# Residue-level notes on a nanobody directed at a bacterial MoaD/ThiS-family protein

## Sequences and site

The target was a MoaD/ThiS-family protein from Bacteria, and the binder was a nanobody of 116 residues.

Target sequence: MSKISETAADKPHKEIILEYYGAIRESRGISRESVMTCAEDIDELFKELASQNLIPYPRNILSVAINDEFGSFSSVIKNGDKVVFMTPVAGG

Starting nanobody sequence: QVQLVESGGGLVQPGGRLRLSCAASGFIRNIFLVQWYRQSPGTERELVAAIFILNGDPDYGDSVKGRFTISRDNAKTTVYLEMNSLKPEDTATYYCSARRRSREYWGRGTQVTVSS

Co-folded model of the target and the binder:
Amino acid sequence: MSKISETAADKPHKEIILEYYGAIRESRGISRESVMTCAEDIDELFKELASQNLIPYPRNILSVAINDEFGSFSSVIKNGDKVVFMTPVAGG
Amino acid sequence: QVQLVESGGGLVQPGGRLRLSCAASGFIRNIFLVQWYRQSPGTERELVAAIFILNGDPDYGDSVKGRFTISRDNAKTTVYLEMNSLKPEDTATYYCSARRRSREYWGRGTQVTVSS
Repeated sequence: MSKISETAADKPHKEIILEYYGAIRESRGISRESVMTCAEDIDELFKELASQNLIPYPRNILSVAINDEFGSFSSVIKNGDKVVFMTPVAGG
Repeated sequence: QVQLVESGGGLVQPGGRLRLSCAASGFIRNIFLVQWYRQSPGTERELVAAIFILNGDPDYGDSVKGRFTISRDNAKTTVYLEMNSLKPEDTATYYCSARRRSREYWGRGTQVTVSS
């Protein structure tokens, strides 16, 4: 079998719903959007979004939630997942 | 099941203040997000404020930023909306909602009327 069929371009696309709150919502100018991605985990998704300047915050200060539960950047994402990136509490 | 009870609404003069409470029974530490919405007759519901329960991170609608403060108690059983410098345009029914595991729960609402 050709290894060409196993490239990142062969990974199934998934629709991820992004919700924005606080400073991130103010930066994006919208509260929600859908994105199509081949990312397998939150870290890959974040890198895609950061490369497009959609989330202009460093990874090390962000928390993440998936489907209303706190997760991590290593958390696997699935089609239809709702993902929230959060900055630390302002003044905390 | 999460049950939400709003309280603290009432009649107040312009420039006044009120504190709304949203008490959630039984499952507050499993609640992801609590939001306050408001609605006047003939209008769409407007997001007023939101708070992530675990870390206390808040968000505000543009029309209330700087005047309203959302918070939760240390036990994470009650969410508050402190409303200062109230204006007649803040008159509305205020609803709290809670999100838990992609389910959304709503209270019955509490009326706030700002009138001279």

Both chains are numbered sequentially from the first residue shown, so nanobody positions do not follow an antibody numbering scheme. Structures and outcomes alike were computed, not measured: every effect reported here rests on an interface score from a structure prediction model. Each trial was compared with the reference, meaning the best design so far, and its swaps were kept only if it ranked higher.

The target site combined an apolar surface (Y21, A65, F70, V84, M86, V89) with charged residues (E19, R25, E26, D68, E69, K82). In the starting model, binder F32 and L33 in CDR1 met the target at A65, D68 and F70, and at Y21, respectively. From CDR2, F52 lay against Y21, V84 and M86, L54 against F70, and N55 and D57 against V89. D59 formed a salt bridge with target R25. In CDR3, R99 paired with E19 and D68, R101 paired with E69, and the backbone of S102 hydrogen-bonded to D68. Framework residues Y60 and K65 reached R25 and E26.

## CDR3 arginines and the CDR1 loop

Trial 1 tested R99Y. The swap ranked far lower than the reference. R99 had bridged target E19 and D68 and hydrogen-bonded to Y21, although it also sat near the like charge of K82. No reliable placement emerged for Y99. A likely reason is that neutral tyrosine cannot replace the positive charge between two acids.

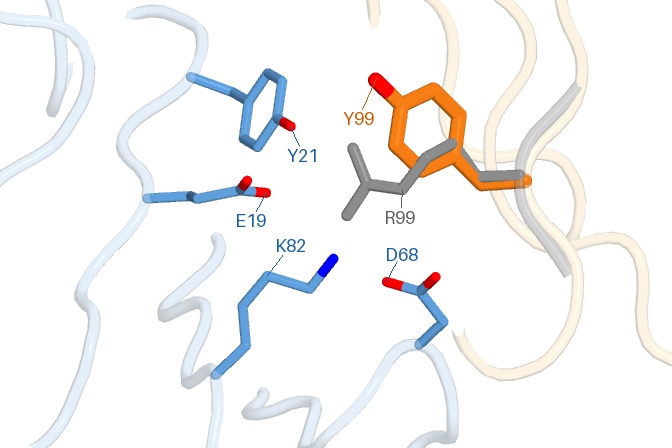
Close-up of R99Y laid onto the earlier pose, with the old side chain gray, the new one orange and target residues E19, Y21, D68 and K82 blue. The close-ups each come from a single predicted structure, whose polar contacts are dashed; the text goes by what most predictions agree on, which may be fewer bonds.

Trial 2 combined F32H/F52S/R101M. The set was computed to be strongly unfavorable. It altered two aromatic contacts, F32 on A65, D68 and F70 and F52 on Y21, V84 and M86, as well as the R101 salt bridge to E69. The variant's own contacts could not be read with confidence, and the three effects cannot be separated.

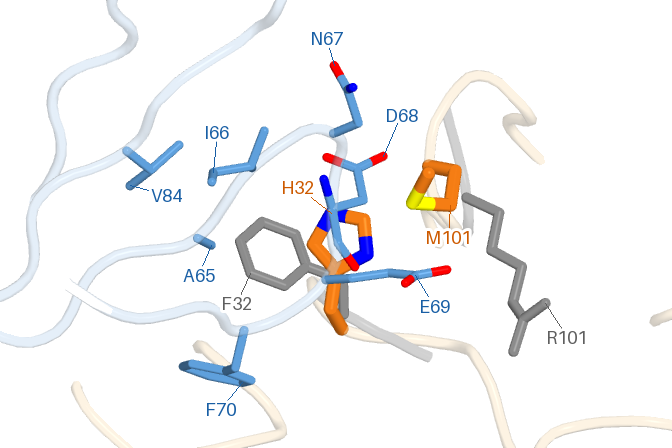
Close-up of F32H and R101M laid onto the earlier pose, near target residues A65, D68, E69 and F70.

Trial 3 made F32E alone. It was predicted to destabilize the complex by a large margin. The phenyl ring had rested on target A65, D68 and F70, whereas the model gave E32 no dependable position. The drop probably reflects the poor fit of a charged side chain to a largely apolar contact.

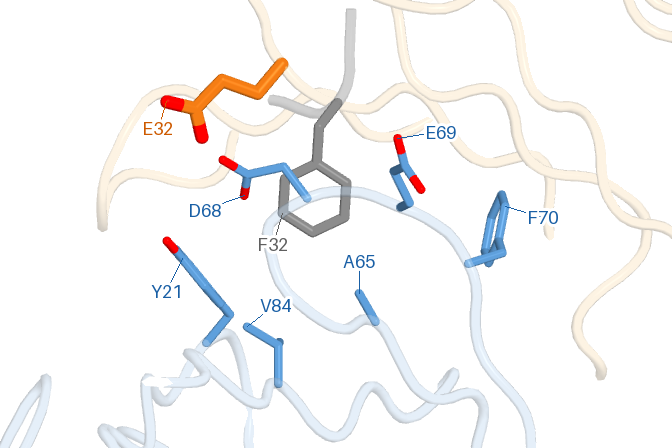
Close-up of F32E, with target residues A65, D68, F70 and V84 among those drawn.

Trial 4 changed the neighboring CDR1 residue, L33R. This variant, too, ranked far below the reference. L33 had made a single apolar contact, with target Y21, and the arginine was not placed reliably. Exchanging a compact greasy side chain for a long charged one is a plausible cause.

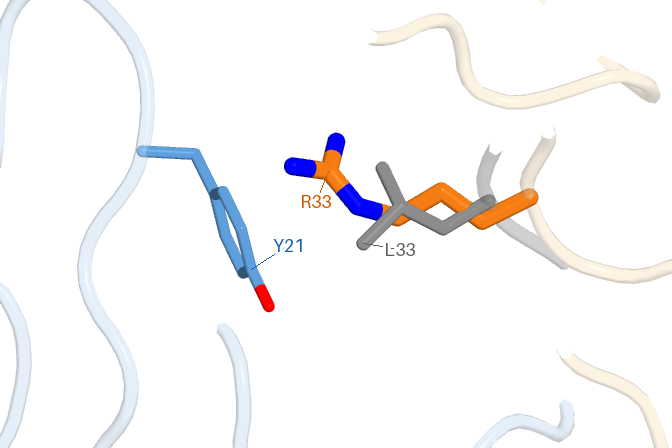
Close-up of L33R beside target residue Y21.

Trial 5 joined F32R/R100Y/S102G. The combination was computed to be highly unfavorable. F32 supplied the apolar contact described above, R100 only grazed D68, and S102 offered D68 a backbone hydrogen bond. With no trustworthy pose for the variant, the loss cannot be assigned to any one swap.

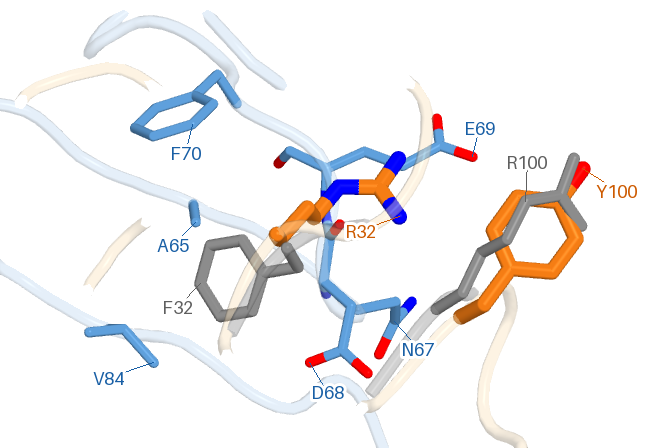
Close-up of F32R and R100Y laid onto the earlier pose, near target residues A65, N67, D68 and F70.

Trial 6 joined F32E/F52Y/S102G. Its predicted effect was to destabilize the complex severely. F52Y kept an aromatic ring but added a hydroxyl where F52 had faced Y21, V84 and M86. F32E had already ranked far lower by itself, so this trial says little about F52Y or S102G, and the new contacts remained unresolved.

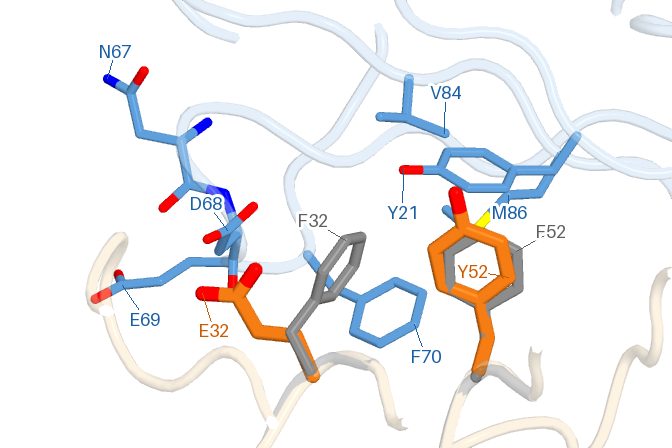
Close-up of F32E and F52Y laid onto the earlier pose, with target residues Y21, D68, F70, V84 and M86 among those drawn.

## The D59 corner

Trial 7 tested G56N/D59N/R103W. The set ranked far lower. D59 had touched target Y21 and G22, hydrogen-bonded through its side chain to the G22 backbone, and formed a salt bridge with R25. Asparagine is similar in size but uncharged, so it could not keep that salt bridge. G56 and R103 had made only marginal contacts, with V89 and D68. The model was unsure of the new arrangement, and the shares of the three swaps are unknown.

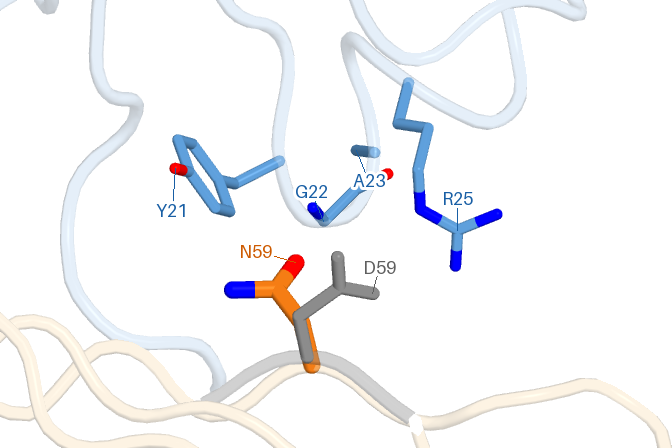
Close-up of D59N laid onto the earlier pose, near target residues Y21, G22 and R25.

Trial 8 made D59R alone. It was computed to be strongly unfavorable. The swap replaced the negative partner of target R25 with a second positive charge, which probably turned attraction into repulsion. No firm position was found for R59.

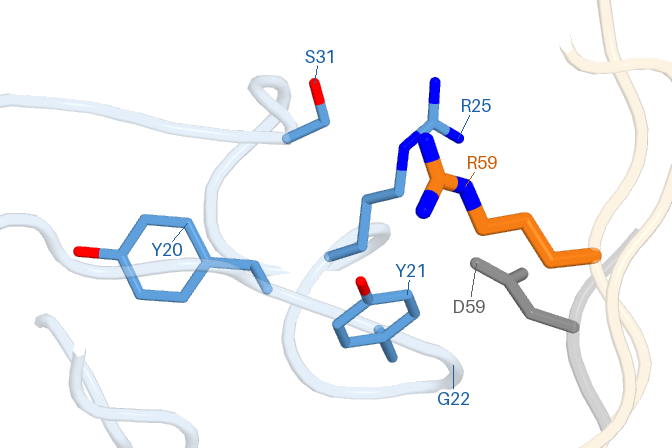
Close-up of D59R, with target residues Y21, G22 and R25 among those drawn.

Trial 9 combined L54D/P58K/R101K. The trio was predicted to destabilize the complex markedly. L54 had contacted target F70, P58 had come only lightly against G22, and R101 had paired with E69. Lysine preserves the charge of R101, while L54D puts an acid in an apolar contact. Even so, the trial isolates neither effect, and its pose was not dependable.

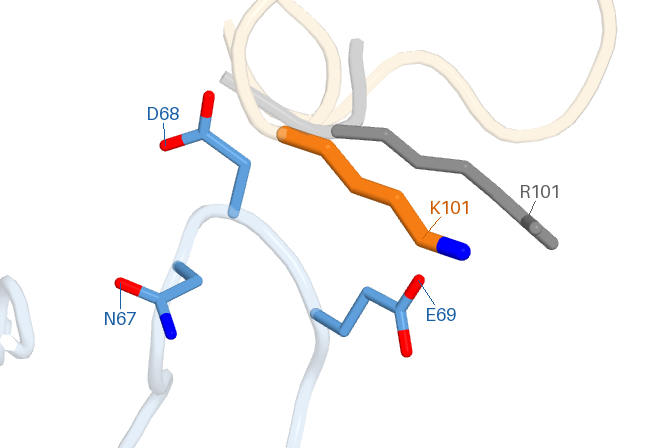
Close-up of R101K laid onto the earlier pose, near target residues N67, D68 and E69.

## The CDR2 tip facing M86 and V89

Trial 10 made D57L alone. It ranked far higher and became the new reference, so L57 was carried forward. D57 had rested on target V89; L57 kept that contact and added M86. An apolar side chain probably suits these two apolar neighbors better than a charged one.

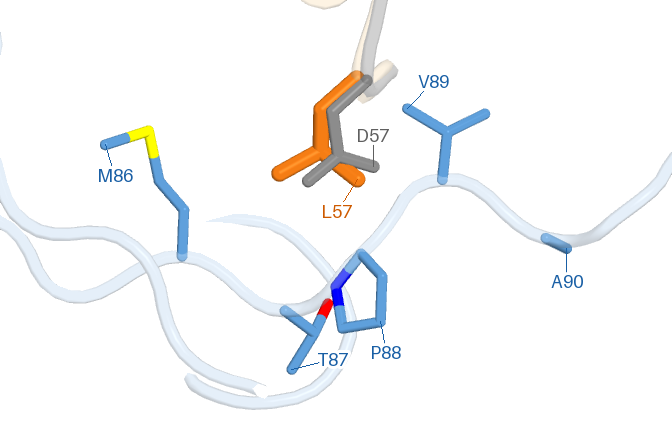
Close-up of D57L, with target residues M86 and V89 among those drawn.

Trial 11 altered the new reference with L57N/S102G/R103T. The set ranked lower, though not drastically. N57 stayed against target V89 and hydrogen-bonded through its side chain to the T87 backbone, but its packing on M86 was gone. G102 retained the backbone hydrogen bond to D68, and residue 103 still made only slight contact there. The lost M86 contact may have contributed, but the swaps were not separated.

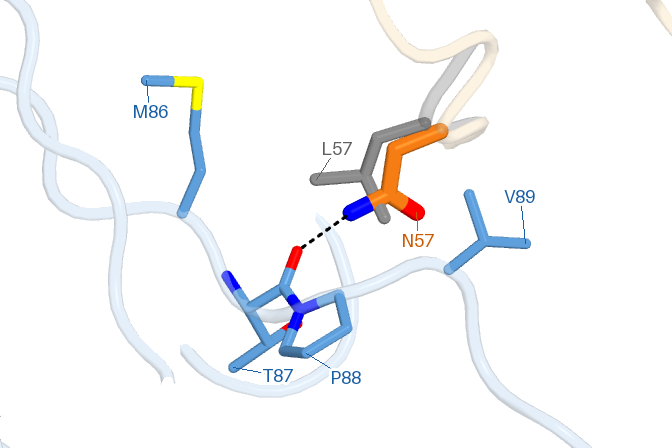
Close-up of L57N, near target residues M86, T87 and V89.

Trial 12 tested F52L/G56Y/L57P. It was computed to be highly unfavorable. L52 kept Y21 but lost V84 and M86, and P57 made only a faint contact with V89. Y56 gained a hydrogen bond to S63 and packing on M86, T87 and P88. Elsewhere, F32 lost F70, D59 lost its packing on G22, and Y60 lost its backbone hydrogen bond to R25. The new tyrosine contacts evidently did not offset the combined losses.

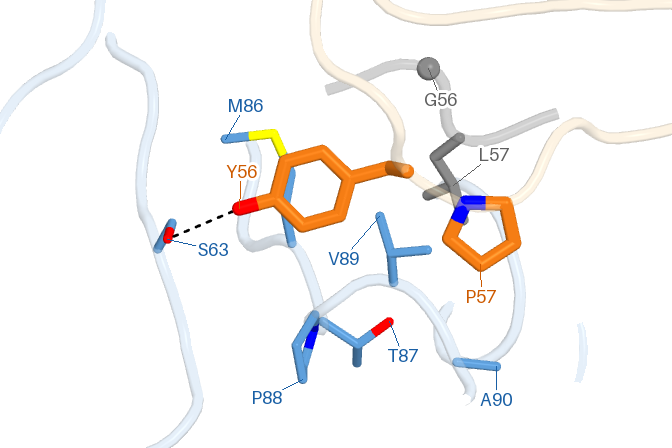
Close-up of G56Y and L57P, with the old binder laid onto the new pose near target residues S63, M86, T87, P88 and V89.

## The Y21 and F70 contacts

Trial 13 joined L33N/F52A/R99Y. The variant fell far below the reference. All three positions had contacted target Y21, and F52 had also reached V84 and M86. R99Y had already ranked far lower alone in the starting design, so the contributions of L33N and F52A stay open. The replacement contacts were too uncertain to interpret.

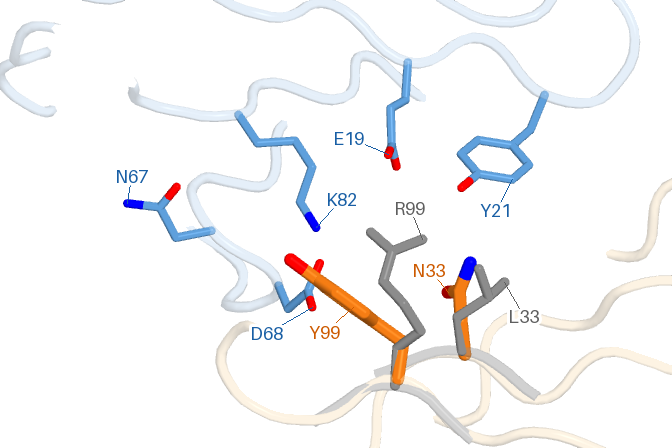
Close-up of L33N and R99Y laid onto the earlier pose, with target residues E19, Y21, D68 and K82 among those drawn.

Trial 14 made F32L alone. It was predicted to destabilize the complex strongly. Yet L32 touched the same target residues as F32 had: A65, D68 and F70. The listed contacts therefore do not explain the size of the drop.

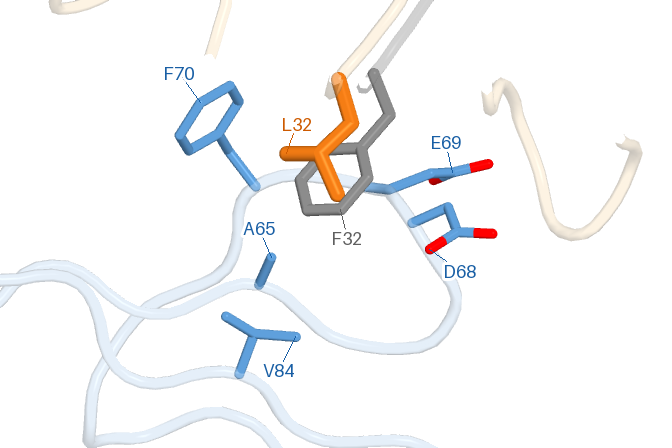
Close-up of F32L, with target residues A65, D68 and F70 among those drawn.

## The CDR2 rim and the D68 loop

Trial 15 made G56H alone. It was computed to be unfavorable, by a moderate margin. Glycine and histidine both made only slight contact with target V89, so the contacts again offer no clear reason.

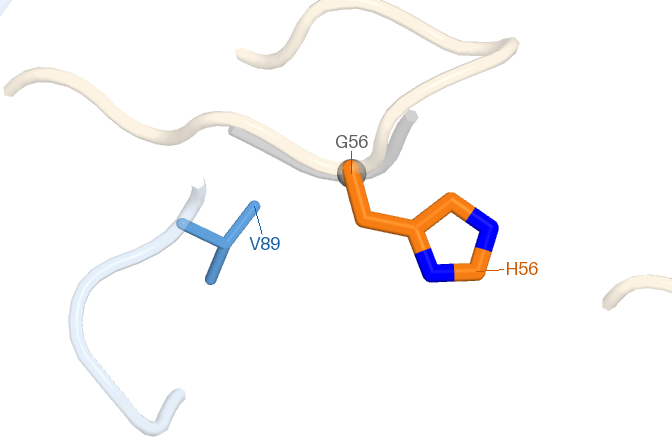
Close-up of G56H beside target residue V89.

Trial 16 combined F32L/N55I/P58T. The set ranked higher and became the reference, carrying all three swaps forward. L32 kept its contacts with A65, D68 and F70. N55 had only grazed F70, M86 and V89, whereas I55 packed on F70 and M86, a sensible exchange of a polar side chain for an apolar one. T58, like P58, made slight contact with G22. Elsewhere, A50 gained Y21, and R101 and S102 formed backbone-to-backbone hydrogen bonds with D68 and N67, while the earlier S102 bond to D68 disappeared. F32L alone had ranked far lower, so its effect appears to depend on context; the gain belongs to the set.

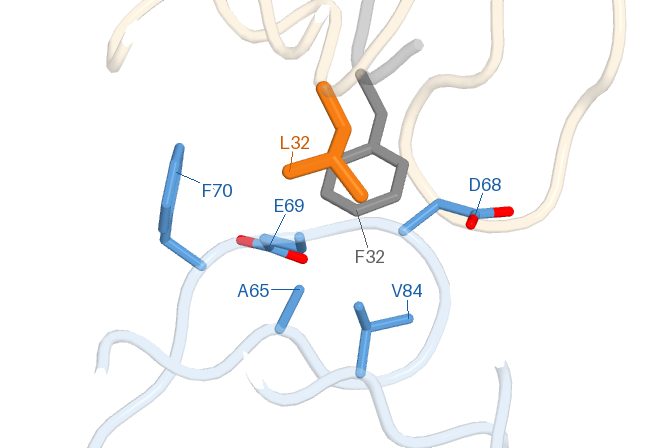
Close-up of F32L from the combined variant, with target residues A65, D68 and F70 among those drawn.

Trial 17 tested D59S/R101N/S102Y. The combination ranked far lower, leaving the reference unchanged. D59 and R101 had formed salt bridges with target R25 and E69, which neither serine nor asparagine can replace. S102 had hydrogen-bonded to the N67 backbone. The variant's pose was unreliable, and no single swap can be held responsible.

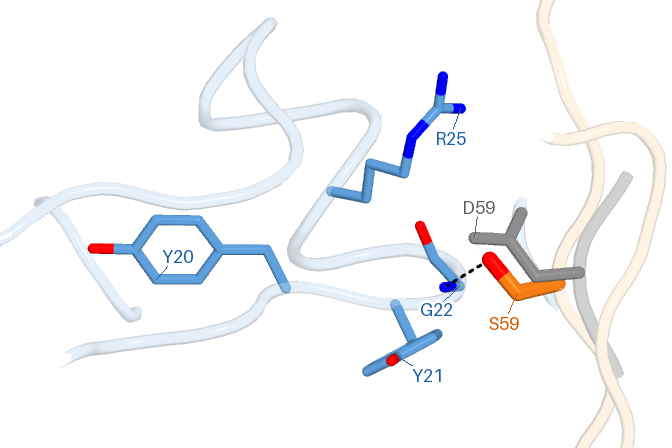
Close-up of D59S, near target residues Y21, G22 and R25.

## The assembled interface

The overall best design was the one from trial 16, carrying F32L/N55I/D57L/P58T relative to the start. It was computed to be far more favorable than the starting nanobody, and its interface was modelled with confidence. Whether it binds in reality is unknown.

Final nanobody sequence: QVQLVESGGGLVQPGGRLRLSCAASGFIRNILLVQWYRQSPGTERELVAAIFILIGLTDYGDSVKGRFTISRDNAKTTVYLEMNSLKPEDTATYYCSARRRSREYWGRGTQVTVSS

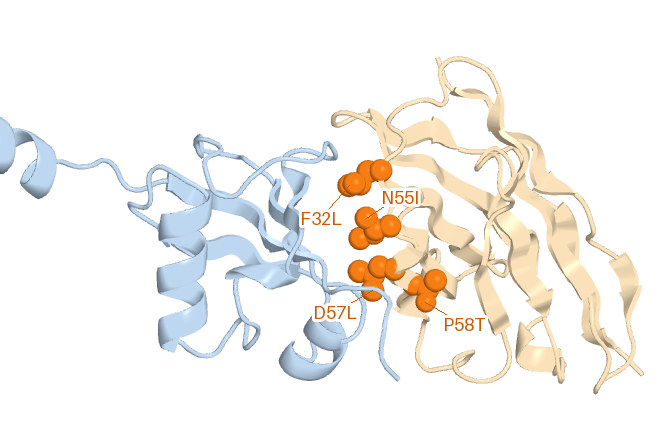
The whole final complex, with the target pale blue, the binder pale orange and the side chains that differ from the start shown as orange spheres.

## What this target wants from a binder

The predictions favor an apolar CDR2 surface over target F70, M86 and V89. Leucine at binder position 57 has the clearest support, since D57L was tested alone. Isoleucine at 55 fits the same pattern, but arrived with two other swaps. At 56, glycine is the safer choice: histidine alone ranked lower, and the sets containing asparagine or tyrosine fared worse still.

In CDR1, position 33 favors leucine against Y21, and arginine there is best avoided. Position 32 calls for an apolar side chain, with glutamate clearly disfavored; the choice between phenylalanine and leucine seems to depend on the surrounding residues. F52 is worth keeping against Y21, V84 and M86, although its replacements were tested only in combinations.

The charged contacts need matched partners. Position 59 favors aspartate facing R25, and arginine there should be avoided. Position 99 favors arginine between E19 and D68, where tyrosine ranked far lower. Arginine at 101 suits E69, and serine at 102 suits the loop at N67 and D68, but the evidence for both comes only from combined swaps. Contacts are a guide rather than a guarantee: F32L kept its listed neighbors and still ranked far lower on its own.